A loop tryptophan, with a phenylalanine next to it, marked the site on the target, a DUF1064 domain-containing protein. The site also offered aliphatic side chains, charged groups and backbone available for hydrogen bonding to an 86-residue minibinder. Every structure and binding effect described here was predicted by computation rather than measured.

Target sequence: MNQTEARYAEHLAALERAGKIVGWDYEGLKLRLADKTFYTPDFLVIRASGVVELHEVKGHWEDDARVKIKVAAKQKPWFTFVAVKPGKRGEWEVERF

Starting binder sequence: MRELSIDFDFKKMSKKEAKEIGAKVLKMAGIKASEILDVVKAKNSYSVETKKAVVILASKIGPDSYQDGDVKIILFPNKVKARLLR

Computed backbone of the complex, before any changes:
């Protein structure tokens, strides 16, 4: 777990204490995208609504990481995929797929 | 069957056992075991994947997962619970 991911884990822990999510797990799911092709999003997150989210933490966006998220989101509509990046004021910038 | 609840011990569970549990849950949604594409293990979970749905069997994550609105509810940790909502 890198420093940015560790900061996001602290953020998720705070959301859990506040009751906004019911739980989270670092690398909590591993997904099959195709035969012998897998993707492990950084975080599994369960919203209070029961929605299962998969969060990817990026300090810098790379094209292939964005491709994996888009492919996974199209294949697996039962999950919500989210990418997050640190903002300038310590907030998290969020993109939903 | 309208409701299913299966307790498991993630530390002792094999992929074969995960597939068997996943197949029981998928059957409630009308998905045959032959439609299972893979059983994928992560640190604290198994995912039993099909093209139409997934069953998550996890040891750490919170108490409820709502996989598909009308078809099932999946509960954590170390338990899967599913209900046919209609």
């Amino acid at each position: 777990m890198n420093q940015t991911e560790a900061r996001y884990a602290e953020h998720l822990a705070a959301l859990e204490r506040a009751g906004k999510i019911v739980g989270w797990d670092y690398e909590g799911l591993k997904l099959r995208l195709a035969d012998k092709t897998f993707y492990t999003p950084d975080f599994l997150v369960i919203r209070a609504s029961g929605v299962v989210e998969l969060h990817e933490v990026k300090g810098h966006w790379e094209d292939d990481a964005r491709v994996k998220i888009k492919v996974a989101a199209k294949q697996k509509p039962w999950f919500t995929f989210v990418a997050v990046k640190p903002g300038k004021r310590g907030e998290w910038e969020v993109e939903r797929f | 069957m309208r409701e299913l609840s299966i307790d498991f011990d993630f530390k002792k569970m094999s992929k074969k056992e995960a597939k068997e549990i996943g197949a029981k849950v998928l059957k409630m949604a009308g998905i045959k075991a032959s439609e299972i594409l893979d059983v994928v293990k992560a640190k604290n979970s198994y995912s039993v994947e099909t093209k139409k749905a997934v069953v998550i069997l996890a040891s750490k994550i919170g108490p409820d997962s709502y996989q598909d609105g009308d078809v099932k509810i999946i509960l954590f940790p170390n338990k899967v619970k599913a209900r046919l909502l209609r």

In the starting model, binder E49 reached target R32 and K76, binder N44 and K60 met target D25, and binder V54, I56 and I61 covered nonpolar surface. Each candidate was made from, and compared with, the best binder so far, called the parent sequence. All mutations were in the binder.

The first candidate combined N44→I, E49→K, K52→F and Y66→T, and was strongly disfavored by the calculation. No reliable complex emerged. Isoleucine could not supply the side-chain hydrogen bond to target D25, and lysine reversed the charge that had paired with target K76. Either could have mattered, but the four mutations were not separated.

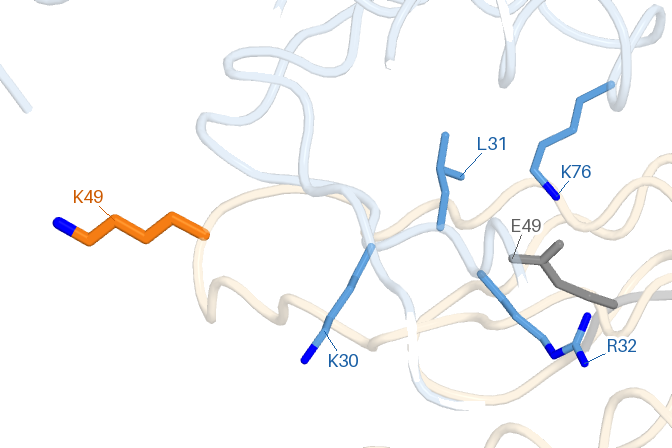
E49→K laid onto the parent's pose near target K30, L31, R32 and K76, with the old side chain gray, the new one orange and target residues blue. Dashes in these pictures mark polar contacts in a single prediction; the text counts only contacts that most of the models share.

The calculation also weighed heavily against V40→F, K43→R, K60→R and Q67→I together. The phenylalanine extended the packing at position 40 to target R32, and binder R60 kept the salt bridge to target D25. However, binder positions 43 and 49 lost their hydrogen bonds to the target backbone, and binder L37 left target R32, losses that may have outweighed the gains.

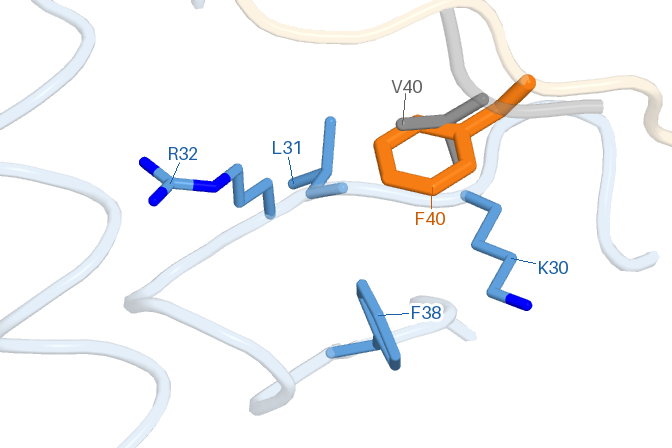
V40→F beside target K30, L31, R32 and F38.

N44→V alone was strongly disfavored. This loop asparagine had both packed against target D25 and hydrogen-bonded to it, and without it the binder could not be placed with confidence. Valine is similar in size but branched and nonpolar, which suggested that the hydrogen bond, or the loop shape asparagine allows, was important.

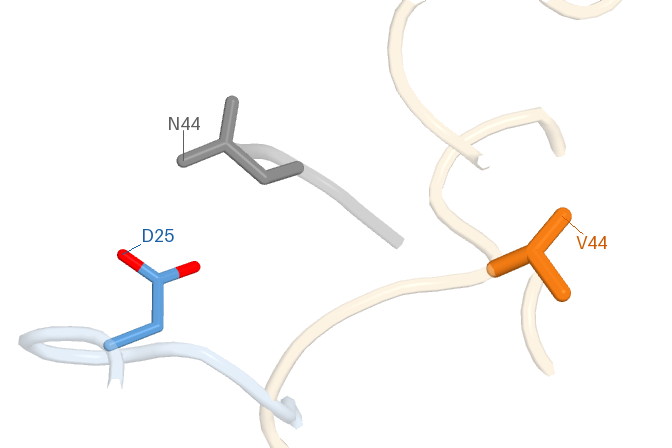
N44→V laid onto the parent's pose beside target D25.

A candidate carrying D38→F, N44→R, K52→G and A53→L was disfavored by a wide margin. Its arginine formed a salt bridge with target D25 and a hydrogen bond to the backbone of target Y26. Meanwhile, target R32 lost its packing with binder L37 and its backbone hydrogen bond with binder E49. An attractive new charge pair was thus a poor guide to the whole interface.

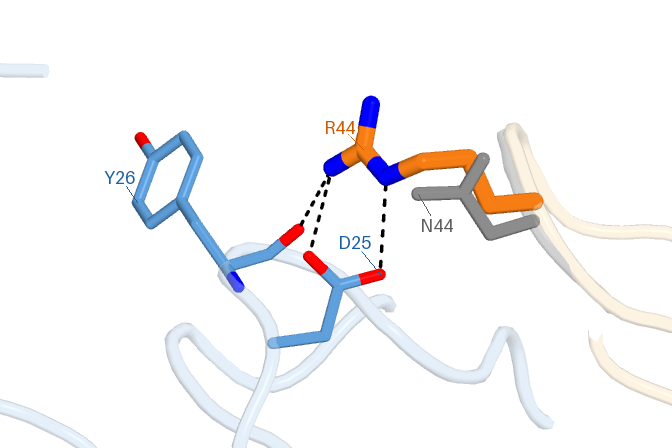
N44→R with target D25 and Y26.

Pairing L37→Y with K43→V gave another strongly disfavored candidate. The leucine had rested against target R32, and the lysine had hydrogen-bonded to the backbone of target Y26. With no dependable model of the new complex, the effect of the larger ring could not be distinguished from that of the missing donor.

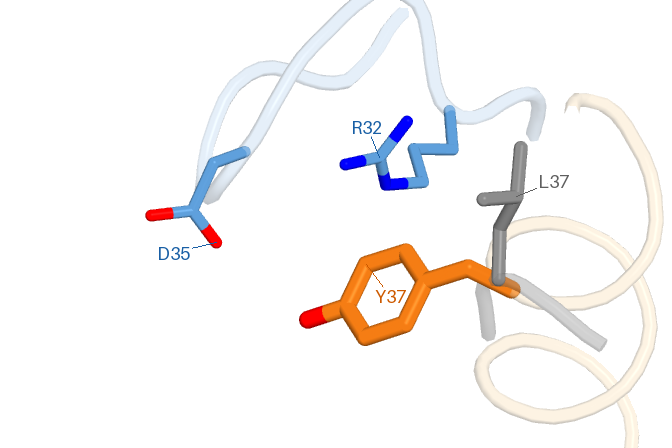
L37→Y laid onto the parent's pose near target R32 and D35.

The set K16→E, A42→S, K60→R and I61→Y was disfavored by the calculation. The serine added a hydrogen bond to the backbone of target K30, and the tyrosine added one to target D25 while giving up packing on target G23 and W24. Binder L37 and I56 also lost packing, so the new polar contacts may have come at the expense of fit.

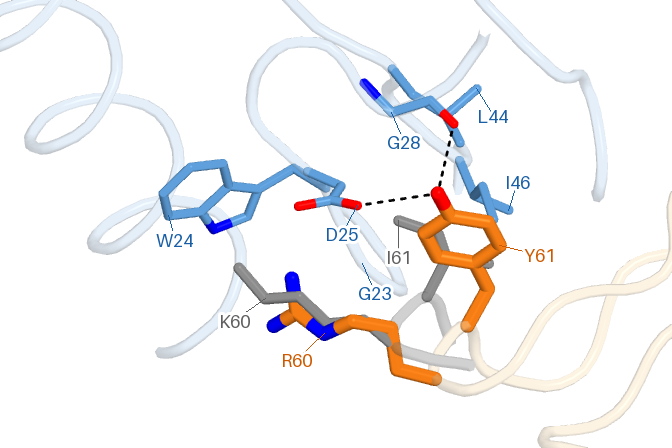
I61→Y and K60→R among target G23, W24, D25, G28, L44 and I46.

The calculation favored V54→T with S65→N, and this candidate became the parent sequence. Threonine has nearly the shape of valine, and on the binder's fourth strand it preserved the packing on target W78 and F79 while adding a hydrogen bond to the tryptophan. Binder N65 settled against target G50, binder S47 bonded to the backbone of target K30, and binder E49 gained packing on target L31. Adding a polar contact without sacrificing shape plausibly helped, although neither mutation was tested alone.

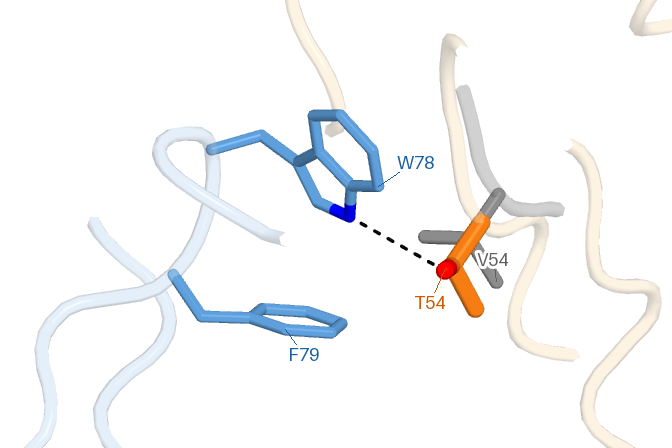
V54→T beside target W78 and F79.

On this new parent sequence, V40→W with K51→V was disfavored. The tryptophan spread across target K30, L31, R32 and F38, whereas position 51 remained at the fringe of the site. Binder N65 lost its packing on target G50, but the contacts offered no clear explanation for the result.

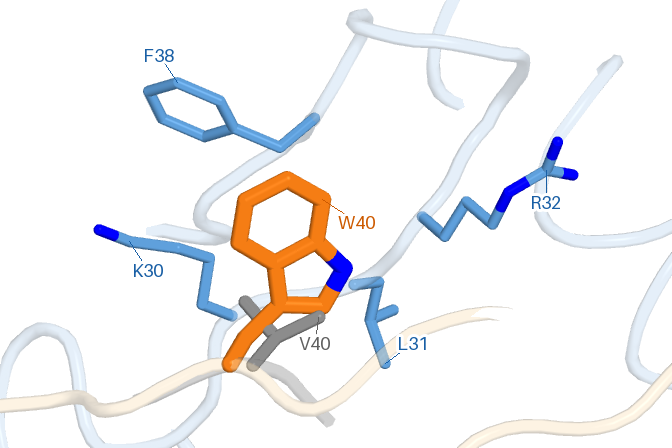
V40→W beside target K30, L31, R32 and F38.

T54→L and I61→F together were heavily disfavored. Leucine still lay against target W78 and F79 but could not make the threonine's hydrogen bond. The phenylalanine reached target G23 while losing target D25 and L44. Greater hydrophobic bulk apparently fitted less well at one or both positions.

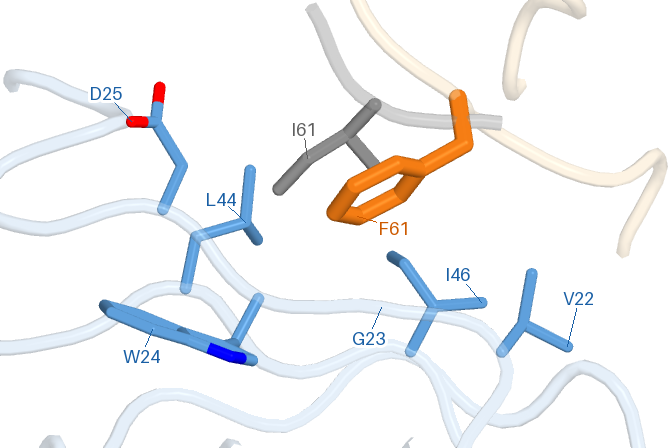
I61→F among target V22, G23, W24, D25, L44 and I46.

The single mutation E49→I was strongly disfavored by the calculation. From the third strand, the glutamate had packed on target L31 and R32, hydrogen-bonded to the backbone of that arginine, and formed a salt bridge with target K76. Isoleucine could offer only packing, and the absence of a credible complex suggested that the polar interactions helped anchor the binder.

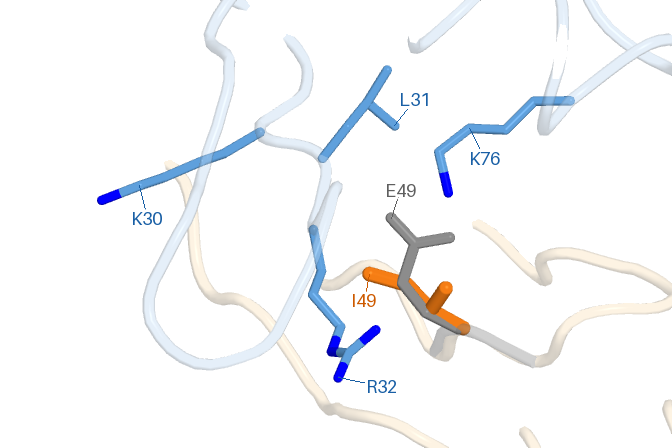
E49→I laid onto the parent's pose near target K30, L31, R32 and K76.

D64→G was favored and was carried into the parent sequence. The aspartate, on the fifth strand, had packed against target I46 and V52, which glycine only grazed. In exchange, neighboring binder N65 gained hydrogen bonds to the backbone of target G50 and V52, the latter through its own backbone, and binder Y66 gained packing on target V52. Removing a side chain probably gave the strand the room or flexibility to pair with the target.

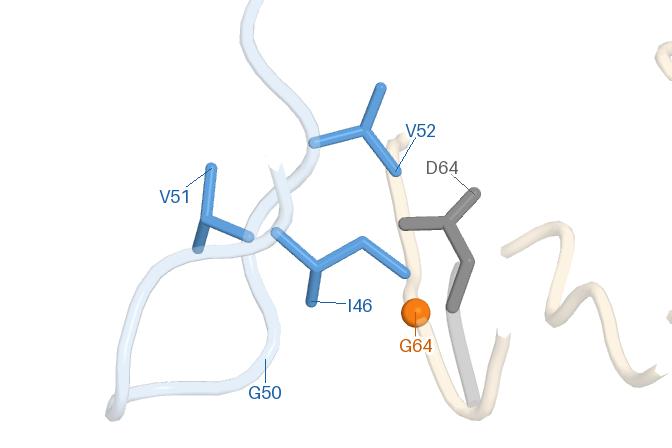
D64→G near target I46, G50, V51 and V52.

The combination of L37→K, V40→F, K51→N and D68→P was favored too, and all four entered the parent sequence. On the second strand, phenylalanine added target L31 and R32 to the valine's contacts with target K30 and F38. Binder D38 gained a salt bridge with target R32, while binder A42 lost contact with target L29. The other three mutated positions kept their partners. The ring was therefore a plausible contributor, but it had also appeared in a strongly disfavored candidate, so it did not ensure a gain.

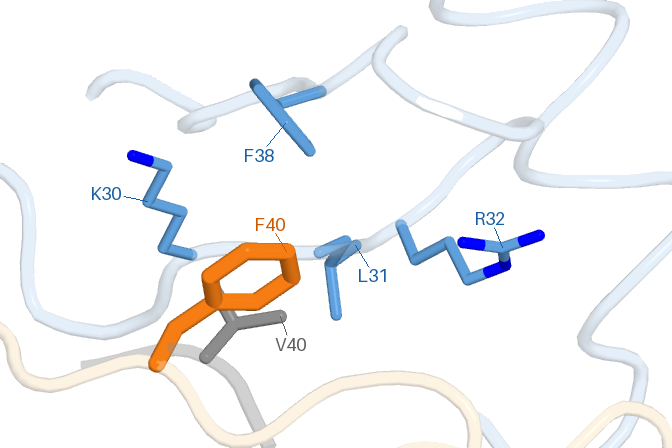
V40→F with target K30, L31, R32 and F38.

The calculation strongly disfavored N44→K combined with G64→Y. Despite its complementary charge, lysine scarcely met target D25, and the asparagine's hydrogen bond was gone. Tyrosine restored packing on target I46 and V52, but binder K37, F40 and E49 each lost a contact elsewhere. Either mutation might have disturbed how the binder sat.

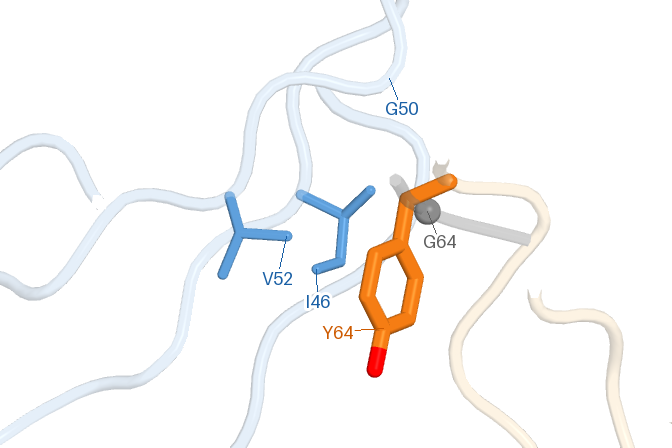
G64→Y near target I46, G50 and V52.

The reversion K37→L was neither favored nor disfavored, and the parent sequence kept its lysine. Both side chains packed on target R32, presumably through their hydrocarbon portions. This implied that L37→K had contributed little to the earlier gain from four mutations.

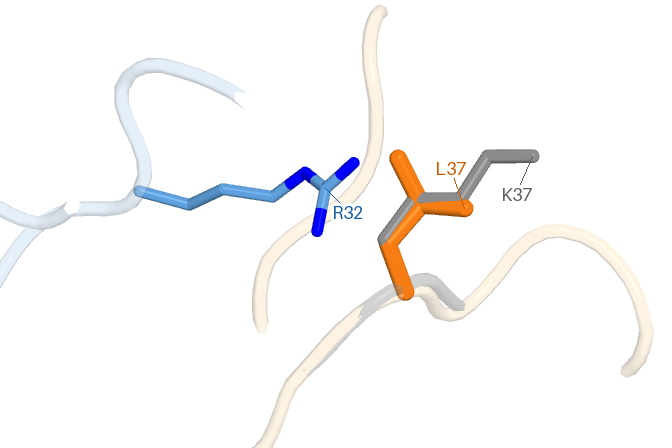
K37→L beside target R32.

Introducing S47→Y and E49→W left the candidate heavily disfavored. Both original side chains had reached from the third strand to hydrogen-bond with the backbone of target K30 and R32, respectively. No trustworthy arrangement was found with the two large rings, consistent with crowding or with the loss of the glutamate alone.

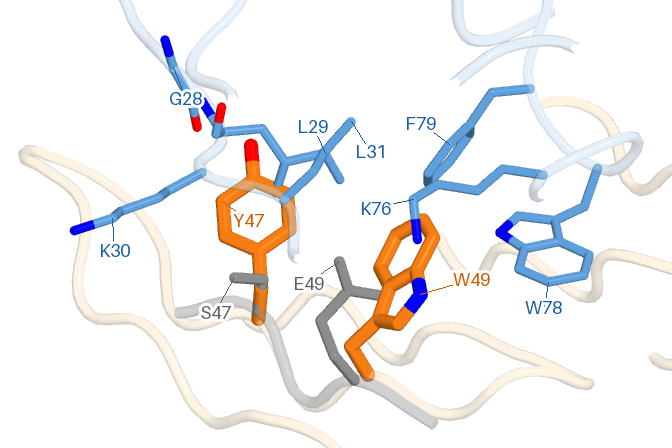
E49→W and S47→Y laid onto the parent's pose among target G28, L29, K30, L31, K76, W78 and F79.

L75→P, on the sixth strand, was strongly disfavored. The leucine had only brushed target I46 and V52, yet its replacement shifted the binder on the target and cost contacts at binder K37, F40 and S47. Proline lacks a backbone amide hydrogen and often disrupts sheets, so the effect probably passed through the binder's own fold.

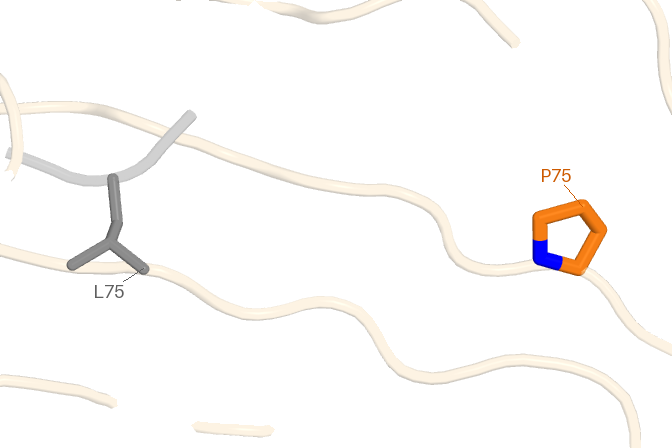
L75→P, with the parent binder laid onto the new pose and no target residue close enough to be drawn.

The calculation was essentially indifferent to N65→E, which was not retained. Glutamate lost one hydrogen bond to target G50 but preserved both backbone-to-backbone bonds, with target G50 and V52. The main chain seemed to do most of the work at this position.

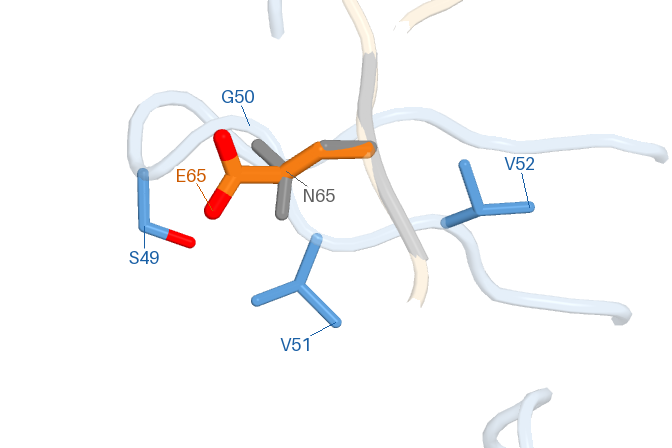
N65→E alongside target S49, G50, V51 and V52.

S47→T came out about level with the parent sequence, so serine stayed. Threonine made the same contact with target L29 and the same hydrogen bond to the backbone of target K30. With the hydroxyl conserved, an extra methyl group appeared to be tolerated.

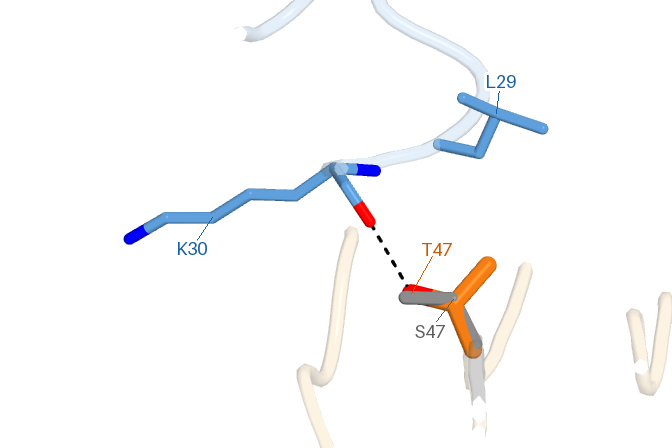
S47→T beside target L29 and K30.

Together, N44→R, I56→M, G64→K and Y66→F were strongly disfavored by the calculation. Arginine formed a salt bridge with target D25, and methionine traded target F79 for target L44 and V52. Binder positions 64 and 66 no longer held any steady contact, and binder N65 lost all its hydrogen bonds to target G50 and V52. Release of the fifth strand was a likely cause, though no single mutation could be blamed.

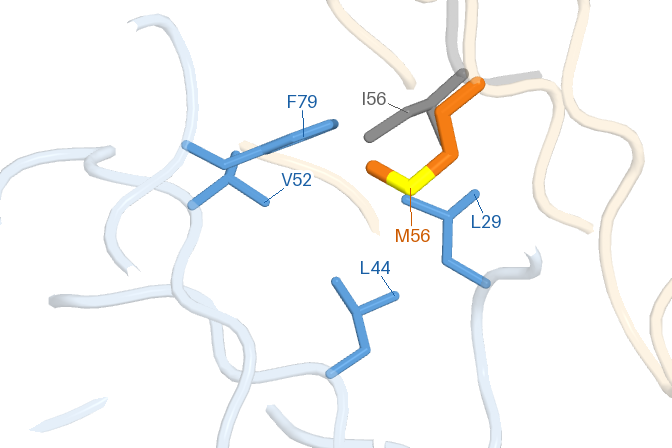
I56→M among target L29, L44, V52 and F79.

The best design overall carried L37→K, V40→F, K51→N, V54→T, D64→G, S65→N and D68→P. The calculation favored it strongly over the start and modelled its interface with confidence.

Final binder sequence: MRELSIDFDFKKMSKKEAKEIGAKVLKMAGIKASEIKDVFKAKNSYSVETNKATVILASKIGPGNYQPGDVKIILFPNKVKARLLR

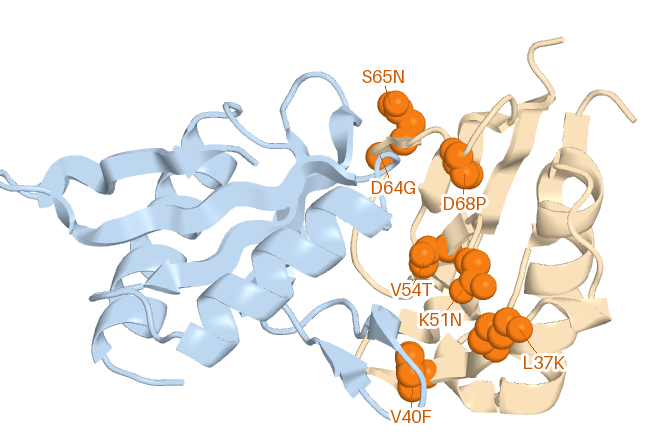
The whole final complex, with the target pale blue, the binder pale orange and the side chains that differ from the start as orange spheres.

Against this target, the predictions favored two polar anchors: a glutamate at binder position 49, facing target K76 and the backbone of target R32, and an asparagine at binder position 44, facing target D25. Small hydroxyl side chains at binder positions 45 and 47 bonded to the target backbone, with serine or threonine serving at 47. Glycine at binder position 64 was preferred, apparently because it let the adjoining backbone pair with target G50 and V52.

The favored packing, supported less directly, placed binder F40 across target K30 to R32 and F38, binder T54 and Y66 against target W78 and F79, binder I56 on target L29 and F79, and binder I61 on target W24, L44 and I46. Binder position 37 accepted lysine or leucine, and 65 asparagine or glutamate. The predictions argued against nonpolar replacements for either anchor and against proline at binder position 75. Less certainly, because those mutations came in groups, they also argued against long basic side chains at binder position 44, aromatic rings at 47 and 61, and bulk at 64.